Engineer: Which surface of the target, a DUF3303 domain-containing protein, does this 86-residue minibinder cover?

Target sequence: MLWYCRFRWHENTRAEDVRRRVLEQHEAGTNKPDKIRGWYNLAGGGSGFLLVDTDDPHELTDLLQPYMDLVSWDVHAIYELRYQQMIDEFRQQLQATA

Starting binder: SDDYEIVIKVSKDLARDREFMDRLFNLMAEFVEENLGDDDLKFFYFSFVSESNGDDDDYYLIFYISTSSEKLVERLEEALDALVSS

Modelled complex:
């Protein structure tokens, strides 16, 4: 299952604290980098998201839980859409209701 | 569809409990799989939030659900009550 995990820095979260925590979790092995399909920041800062591909809830726990004093998480289960496949499917669906 | 927020305050110990968090994510995955594509369910997700209050942090789970089915909201509330009671 693919997960969209948006993080938002708390008002008092400092960049140094985030850098230190990420390195600590890297050394602990809980960042699960092989399950991270994407890691993005907003260019304006203060927020970003992970795309996490896992079927094991332990891996999602390991990845997200250690940061909860620094960030809040919004967690969505998601699925990939492929452009041409969706165009074809939408056309078929609209023809069926017309 | 009506939009609902279900707020659950969790202790620091519970927020750090790996078995609890595993059950939470499993509940989320099961709920989505059971109701994905249901016309009665517009969206479903959760936030895991901490609030700094001076020296202490409070932790909250906030579940967001938009649905025309009051029964679906009641089922979610029951599942969440069972989650936090165990």

Analyst: It covers a helical stretch and the adjoining sheet edge. The binder's second helix sets Phe25 against target Pro57, Leu60, Thr61, Leu64 and Val75, while its second strand pairs with the backbone of target Trp73 and Val75. All structures and outcomes here are computed predictions, untested by experiment.

Engineer: Does a binder with alanine in place of Asp17 and phenylalanine in place of Asp57 have stronger predicted binding?

Analyst: No, predicted binding weakens, so the starting design remains the incumbent, our best so far. Asp17, in a loop, grazes target Gln65, and Asp57, on the third strand, has no steady partner. The mutant cannot be placed reliably, which those sparse contacts don't explain.

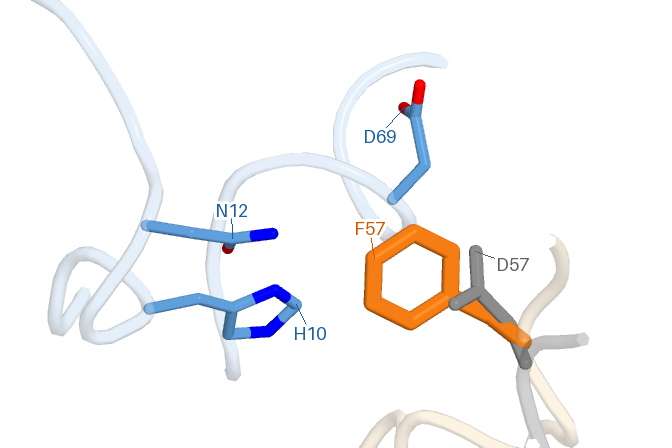
Phenylalanine in place of Asp57 near target His10, Asn12 and Asp69, with the old side chain gray, the new orange and target residues blue. Each close-up shows one of several predicted models, with close polar atoms joined by dashes; the discussion ignores those that don't recur across predictions.

Engineer: My budget covers only predicted improvements. Does lysine in place of Arg18, with tyrosine in place of Phe25, qualify?

Analyst: It doesn't; predicted binding goes down, with no dependable pose. On the second helix, Arg18 forms a salt bridge with target Asp62, and Phe25 fills a largely nonpolar patch. Either lysine's shorter reach or tyrosine's hydroxyl could be responsible.

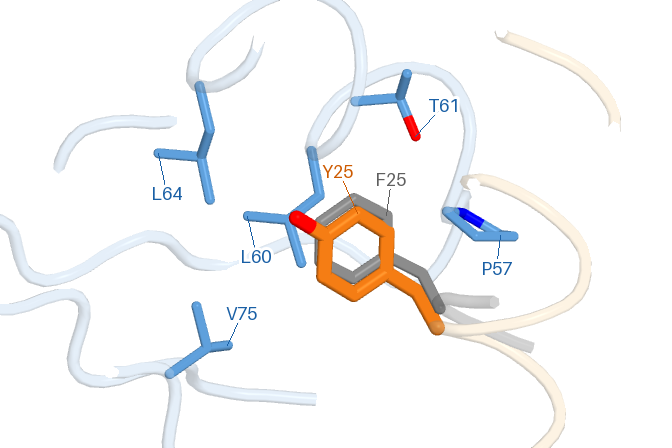
Tyrosine in place of Phe25, with target Pro57, Leu60, Thr61, Leu64 and Val75.

Engineer: With methionine in place of Ala15 and glutamine in place of Glu33, is modelled binding tightened or loosened?

Analyst: Seemingly neither, so the incumbent stays. Binder position 15, in the first helix, bonds to target Gln65 through its backbone, which methionine also supplies. Position 33 rests on target Met1 either way.

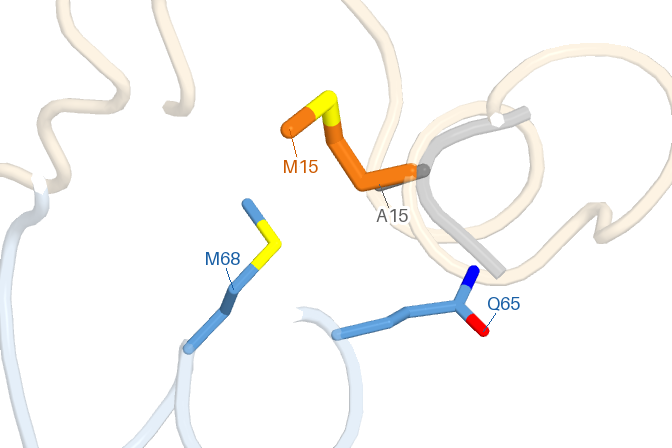
Methionine in place of Ala15, near target Gln65 and Met68.

Engineer: Does the fit improve with leucine in place of Ala15, glycine in place of Phe25, methionine in place of Phe46 and isoleucine in place of Phe48?

Analyst: No, predicted binding worsens greatly, leaving no trustworthy pose. Three interface rings disappear, including those on target Val75 and Met68 from the second strand. Glycine probably leaves a cavity, but no edit is isolated.

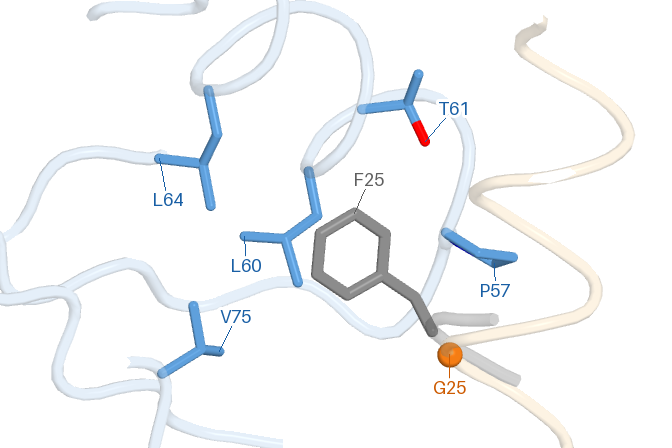
Glycine in place of Phe25, overlaid on the earlier pose, with target Pro57, Leu60 and Leu64.

Engineer: Does methionine in place of Phe46, with glycine in place of Ser50, outdo the incumbent?

Analyst: Yes, stronger binding is predicted, and both second-strand edits carry forward. Met46 keeps the backbone bond and packing with target Val75, which binder Met28 now touches too. Gly50 trades serine's hydrogen bonds to target His10 and Met68 for a backbone bond to Ser72. Added flexibility may help the strand settle.

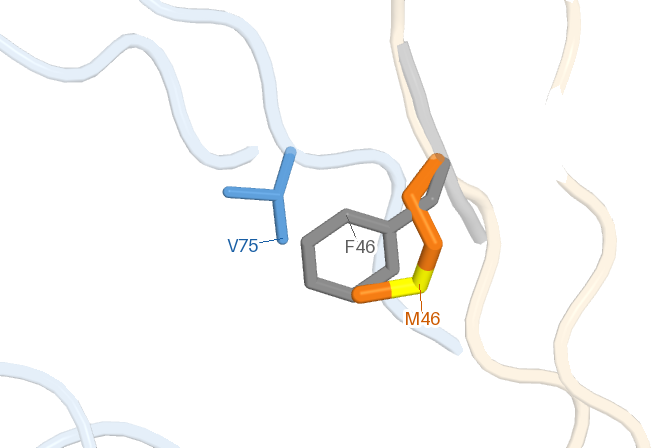
Methionine in place of Phe46, beside target Val75.

Engineer: Is glutamine in place of Asp22, with histidine in place of Asn26, worth my budget?

Analyst: It isn't; expected binding drops sharply, and the pose becomes uncertain. In the incumbent's second helix, Asp22 hydrogen-bonds to target His58 and Thr61, and Asn26 lies against target Pro57. Larger side chains may crowd this junction.

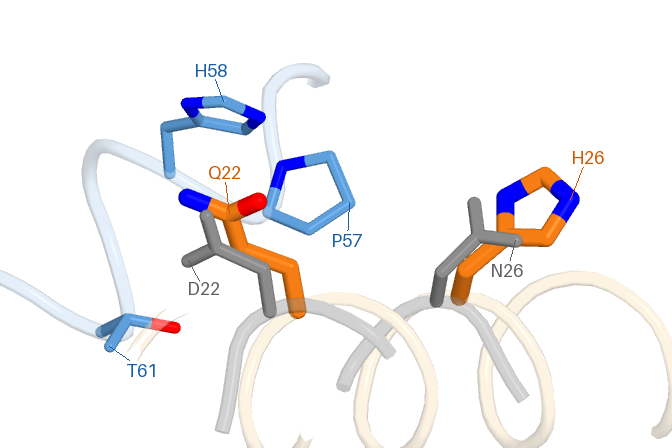
Glutamine in place of Asp22 and histidine in place of Asn26, with target Pro57, His58 and Thr61.

Engineer: Do tyrosine in place of Ala29 and tryptophan in place of Tyr45 tighten or loosen predicted binding?

Analyst: They tighten it, going by the prediction, making this the incumbent. Tyr29 keeps alanine's contacts with target Met1 and Trp3 and adds Asp55. Trp45 covers target Asp74 as well as His76. The larger rings plausibly bury enough surface to offset binder Arg16 and Glu33 losing their contacts.

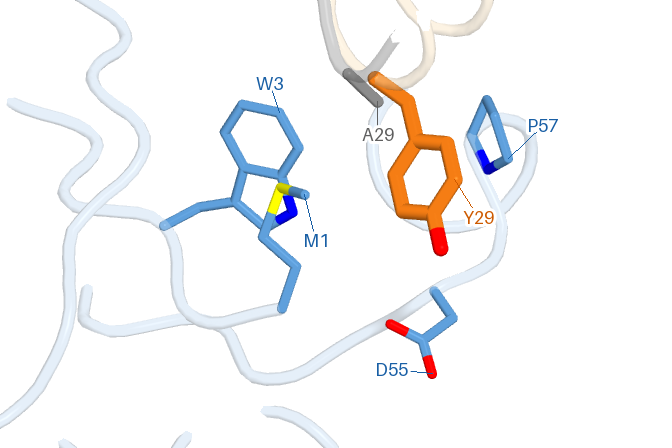
Tyrosine in place of Ala29, with target Met1, Trp3, Asp55 and Pro57.

Engineer: Does asparagine in place of Asp22, with leucine in place of Phe48, improve complementarity?

Analyst: Yes, computed binding improves, and both are kept. Asn22 retains hydrogen bonding to target Thr61 but loses the bond to His58. Leu48 preserves the strand pairing and nestles against target Trp73 as well as Met68, so its branched shape may fit better.

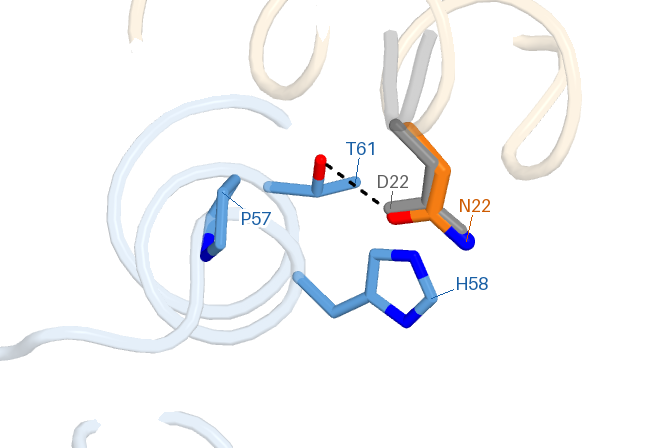
Asparagine in place of Asp22, with target Pro57, His58 and Thr61.

Engineer: Does isoleucine in place of Asp57 alone bring stronger predicted binding?

Analyst: Yes, and it joins the incumbent. Where aspartate has no lasting contact, Ile57 lies against target His10 and Asp69. Added packing and less negative charge near Asp69 may both help. The earlier phenylalanine also removes that charge, but has a different shape and a companion edit.

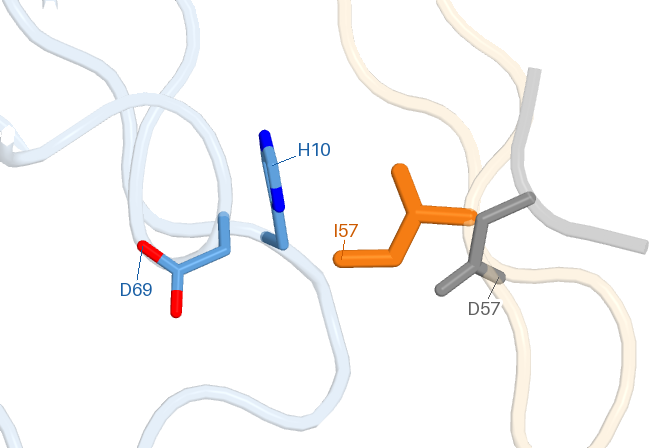
Isoleucine in place of Asp57, with target His10 and Asp69.

Engineer: Does methionine in place of Arg16, with tyrosine in place of Phe25, qualify for my budget?

Analyst: It doesn't; predicted binding falls steeply. Met16 meets target Met68, where arginine only skims Gln65. Tyr25 keeps the ring's contacts and hydrogen-bonds to target Gln65, while binder Met21 loses its backbone bond to target Thr61. The contacts hardly explain such a fall, though both mutants carrying Tyr25 fare worse.

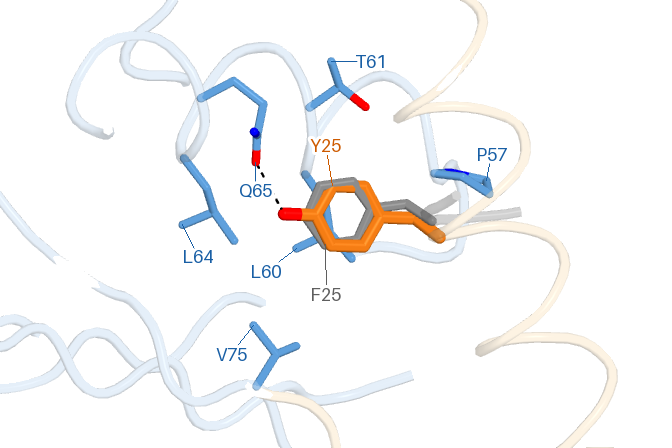
Tyrosine in place of Phe25, with target Leu60, Thr61, Leu64 and Gln65.

Engineer: With aspartate in place of Asn22 and leucine in place of Val49, is modelled binding tighter or looser?

Analyst: Apparently neither, so the incumbent stands. Asp22 regains the hydrogen bond to target His58. On the second strand, Leu49 only brushes target Arg8 and Ser72, as valine does.

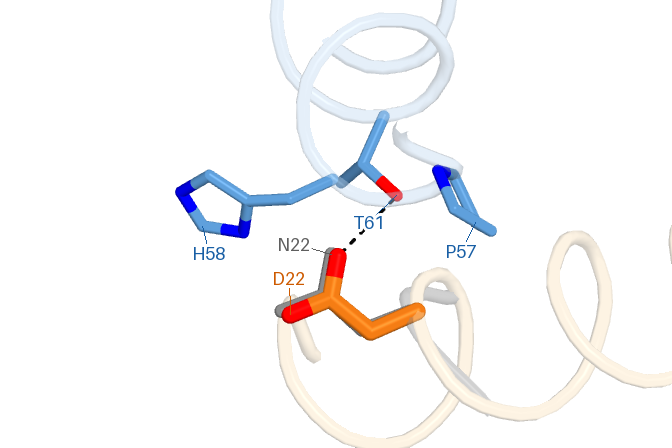
Aspartate in place of Asn22, with target Pro57, His58 and Thr61.

Engineer: Does aspartate in place of Asn22 improve the fit by itself?

Analyst: No, predicted binding is essentially unchanged, and Asn22 stays. The bond to target His58 returns, while binder Met21 loses its bond to target Thr61. This suggests that Leu48 drives the earlier gain it shares with Asn22.

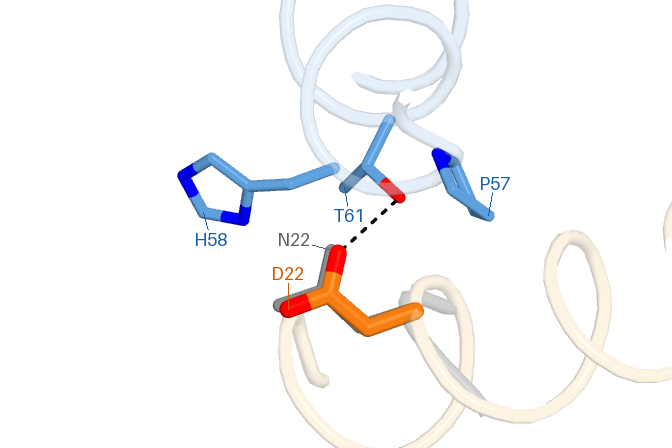
Aspartate in place of Asn22, beside target His58 and Thr61.

Engineer: Do asparagine in place of Arg18, asparagine in place of Phe25, histidine in place of Leu48 and lysine in place of Ile57 strengthen predicted binding?

Analyst: No, it weakens greatly, and no reliable pose emerges. The charge that pairs with target Asp62 is gone, and three nonpolar packing residues turn polar. Any of these could contribute.

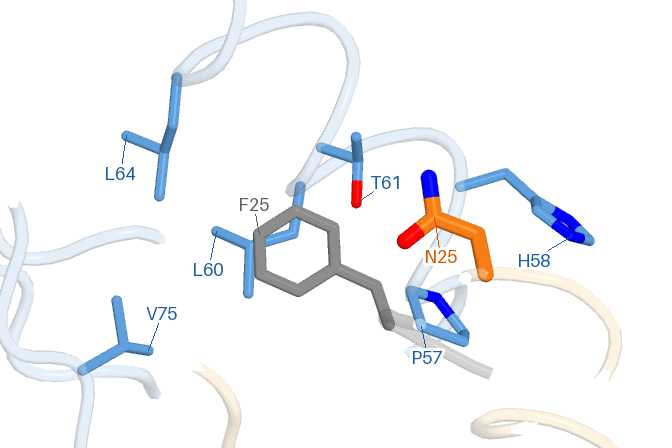
Asparagine in place of Phe25, with target Pro57, Leu60, Leu64 and Val75.

Engineer: Does phenylalanine in place of Met28 earn a share of my budget?

Analyst: It doesn't; predicted binding is flat. Either side chain reaches target Trp3 and Val75 from the second helix. Nearby, hydrogen bonds form to target His58 and Asp55 while some contacts with Thr61 and Pro57 go, perhaps cancelling out.

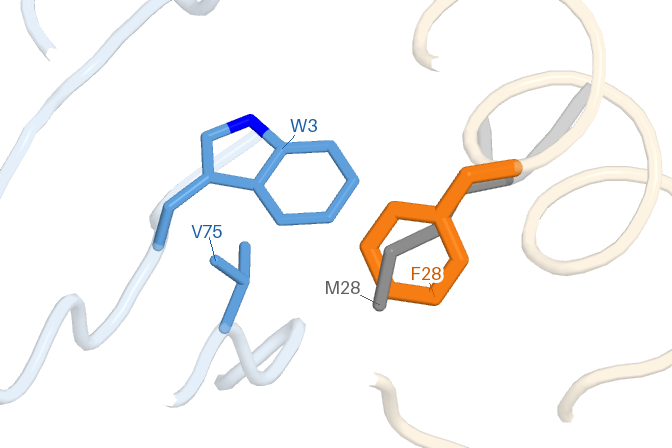
Phenylalanine in place of Met28, with target Trp3 and Val75.

Engineer: With glutamate in place of Met46 and methionine in place of Leu48, is computed binding tightened or loosened?

Analyst: Greatly loosened, by the look of the prediction. Both positions keep their backbone pairing, and Met48 still touches target Met68 and Trp73, but binder Met28 leaves target Trp3. Burying a charge beside nonpolar target Val75 is a plausible cost.

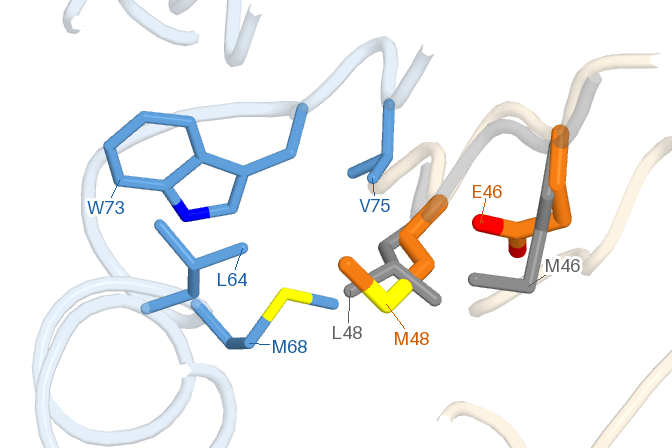
Glutamate in place of Met46 and methionine in place of Leu48, with target Met68, Trp73 and Val75.

Engineer: Does complementarity improve with histidine in place of Arg16, leucine in place of Met21, and glutamate in place of both Leu48 and Val49?

Analyst: No, predicted binding is far worse. His16 reaches target Asp69, but Leu21 lacks the backbone bond to target Thr61, and Glu48 loses the packing against target Trp73. Glu49 forms a salt bridge with target Arg8 yet sits near the like-charged Asp74. Lost packing and repulsion may outweigh the gains.

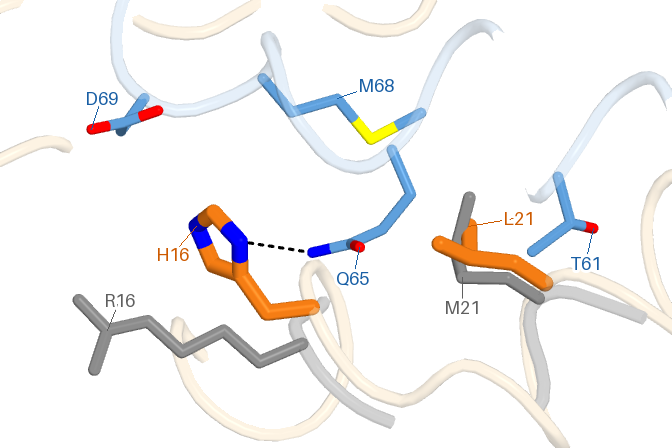
Leucine in place of Met21 and histidine in place of Arg16, with target Thr61, Gln65, Met68 and Asp69.

Engineer: Do leucine in place of Phe25, tryptophan in place of Tyr29, serine in place of Val32 and lysine in place of Ser52 beat the incumbent?

Analyst: No, much weaker binding is expected, with no convincing pose. Ser52 has little contact to lose, but the other edits reshape the second helix's packing face, including Val32's contact with target Met1 and Ala77. That seems the likelier cause.

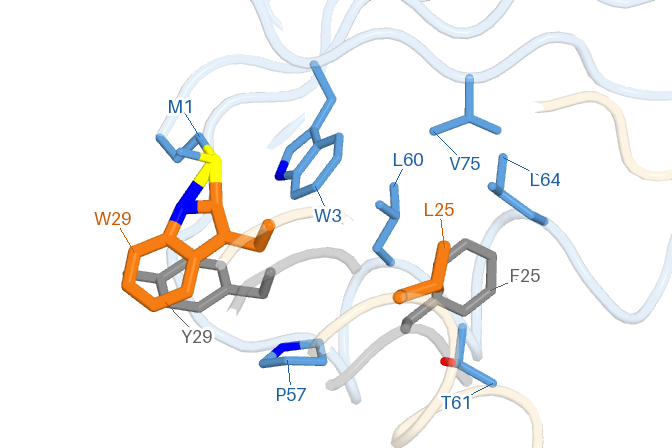
Leucine in place of Phe25 and tryptophan in place of Tyr29, with target Met1, Trp3, Pro57 and Leu64.

Engineer: Should my budget cover threonine in place of Asn26, lysine in place of Ser47, leucine in place of Val49 and valine in place of Ser52?

Analyst: It should; predicted binding goes up, and all four enter the incumbent. Lys47 turns a hydrogen bond with target Asp74 into a salt bridge, despite positive target Arg8 nearby. Val52 settles on the target loop of His10, Glu11 and Asn12, which serine only skims. Thr26 eases off target Pro57, and Leu49 stays peripheral. Lys47 and Val52 look helpful, but neither is isolated.

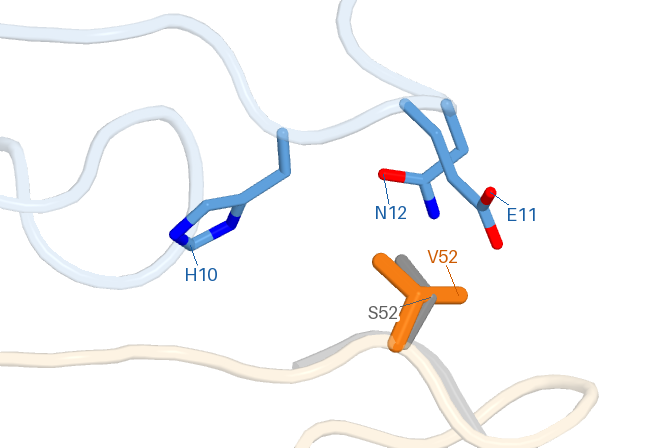
Valine in place of Ser52, with target His10, Glu11 and Asn12.

Engineer: With histidine in place of Glu33 and proline in place of Leu49, is modelled binding tightened or loosened?

Analyst: Much loosened, the prediction suggests. His33 gains packing against target Met1, while Pro49 loses a faint contact with target Arg8. Proline lacks a backbone amide hydrogen and may distort the pairing strand, though the contacts don't show this.

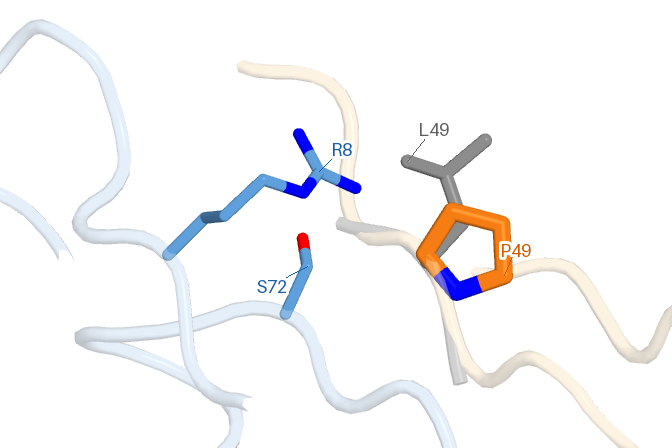
Proline in place of Leu49, near target Arg8 and Ser72.

Engineer: Which design comes out best overall?

Analyst: The incumbent carrying Asn22, Thr26, Tyr29, Trp45, Met46, Lys47, Leu48, Leu49, Gly50, Val52 and Ile57. Its predicted binding is far better than the starting design's, and its interface is confidently modelled.

Final binder: SDDYEIVIKVSKDLARDREFMNRLFTLMYEFVEENLGDDDLKFFWMKLLGEVNGDDIDYYLIFYISTSSEKLVERLEEALDALVSS

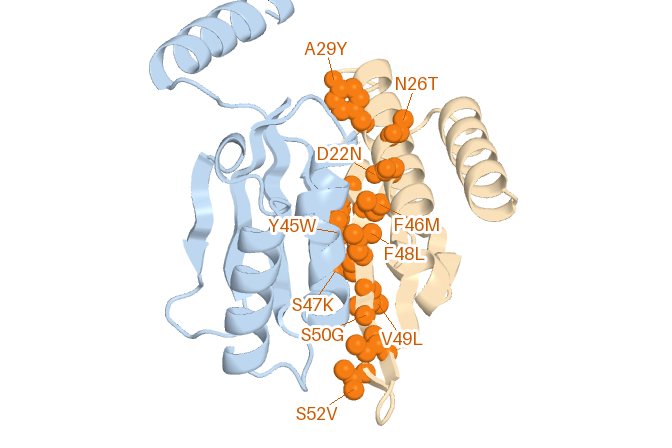
The final complex, with the target pale blue, the binder pale orange and changed side chains as orange spheres.

Engineer: What does this target want from a binder?

Analyst: The predictions favor a helix with a largely nonpolar face beside a paired strand. On the binder's helix, that means Phe25 in the patch around target Leu60 and Leu64, with methionine or phenylalanine at 28, Tyr29 and Val32 covering the region around target Met1 and Trp3. Arg18 pairs with target Asp62, and asparagine or aspartate at 22 bonds to target Thr61.

Along the binder's strand, they favor Met46 and Leu48 against target Val75 and Trp73, Trp45 and Lys47 around target Asp74, and glycine at 50. Branched, nonpolar Val52 and Ile57 flank target His10, though only Ile57 shows its benefit as a lone edit.

They disfavor mutants that shrink binder Phe25 or make it more polar, enlarge 22 and 26 together, put charge at 46 or 48, or place proline at 49. Each of those warnings rests on combined edits.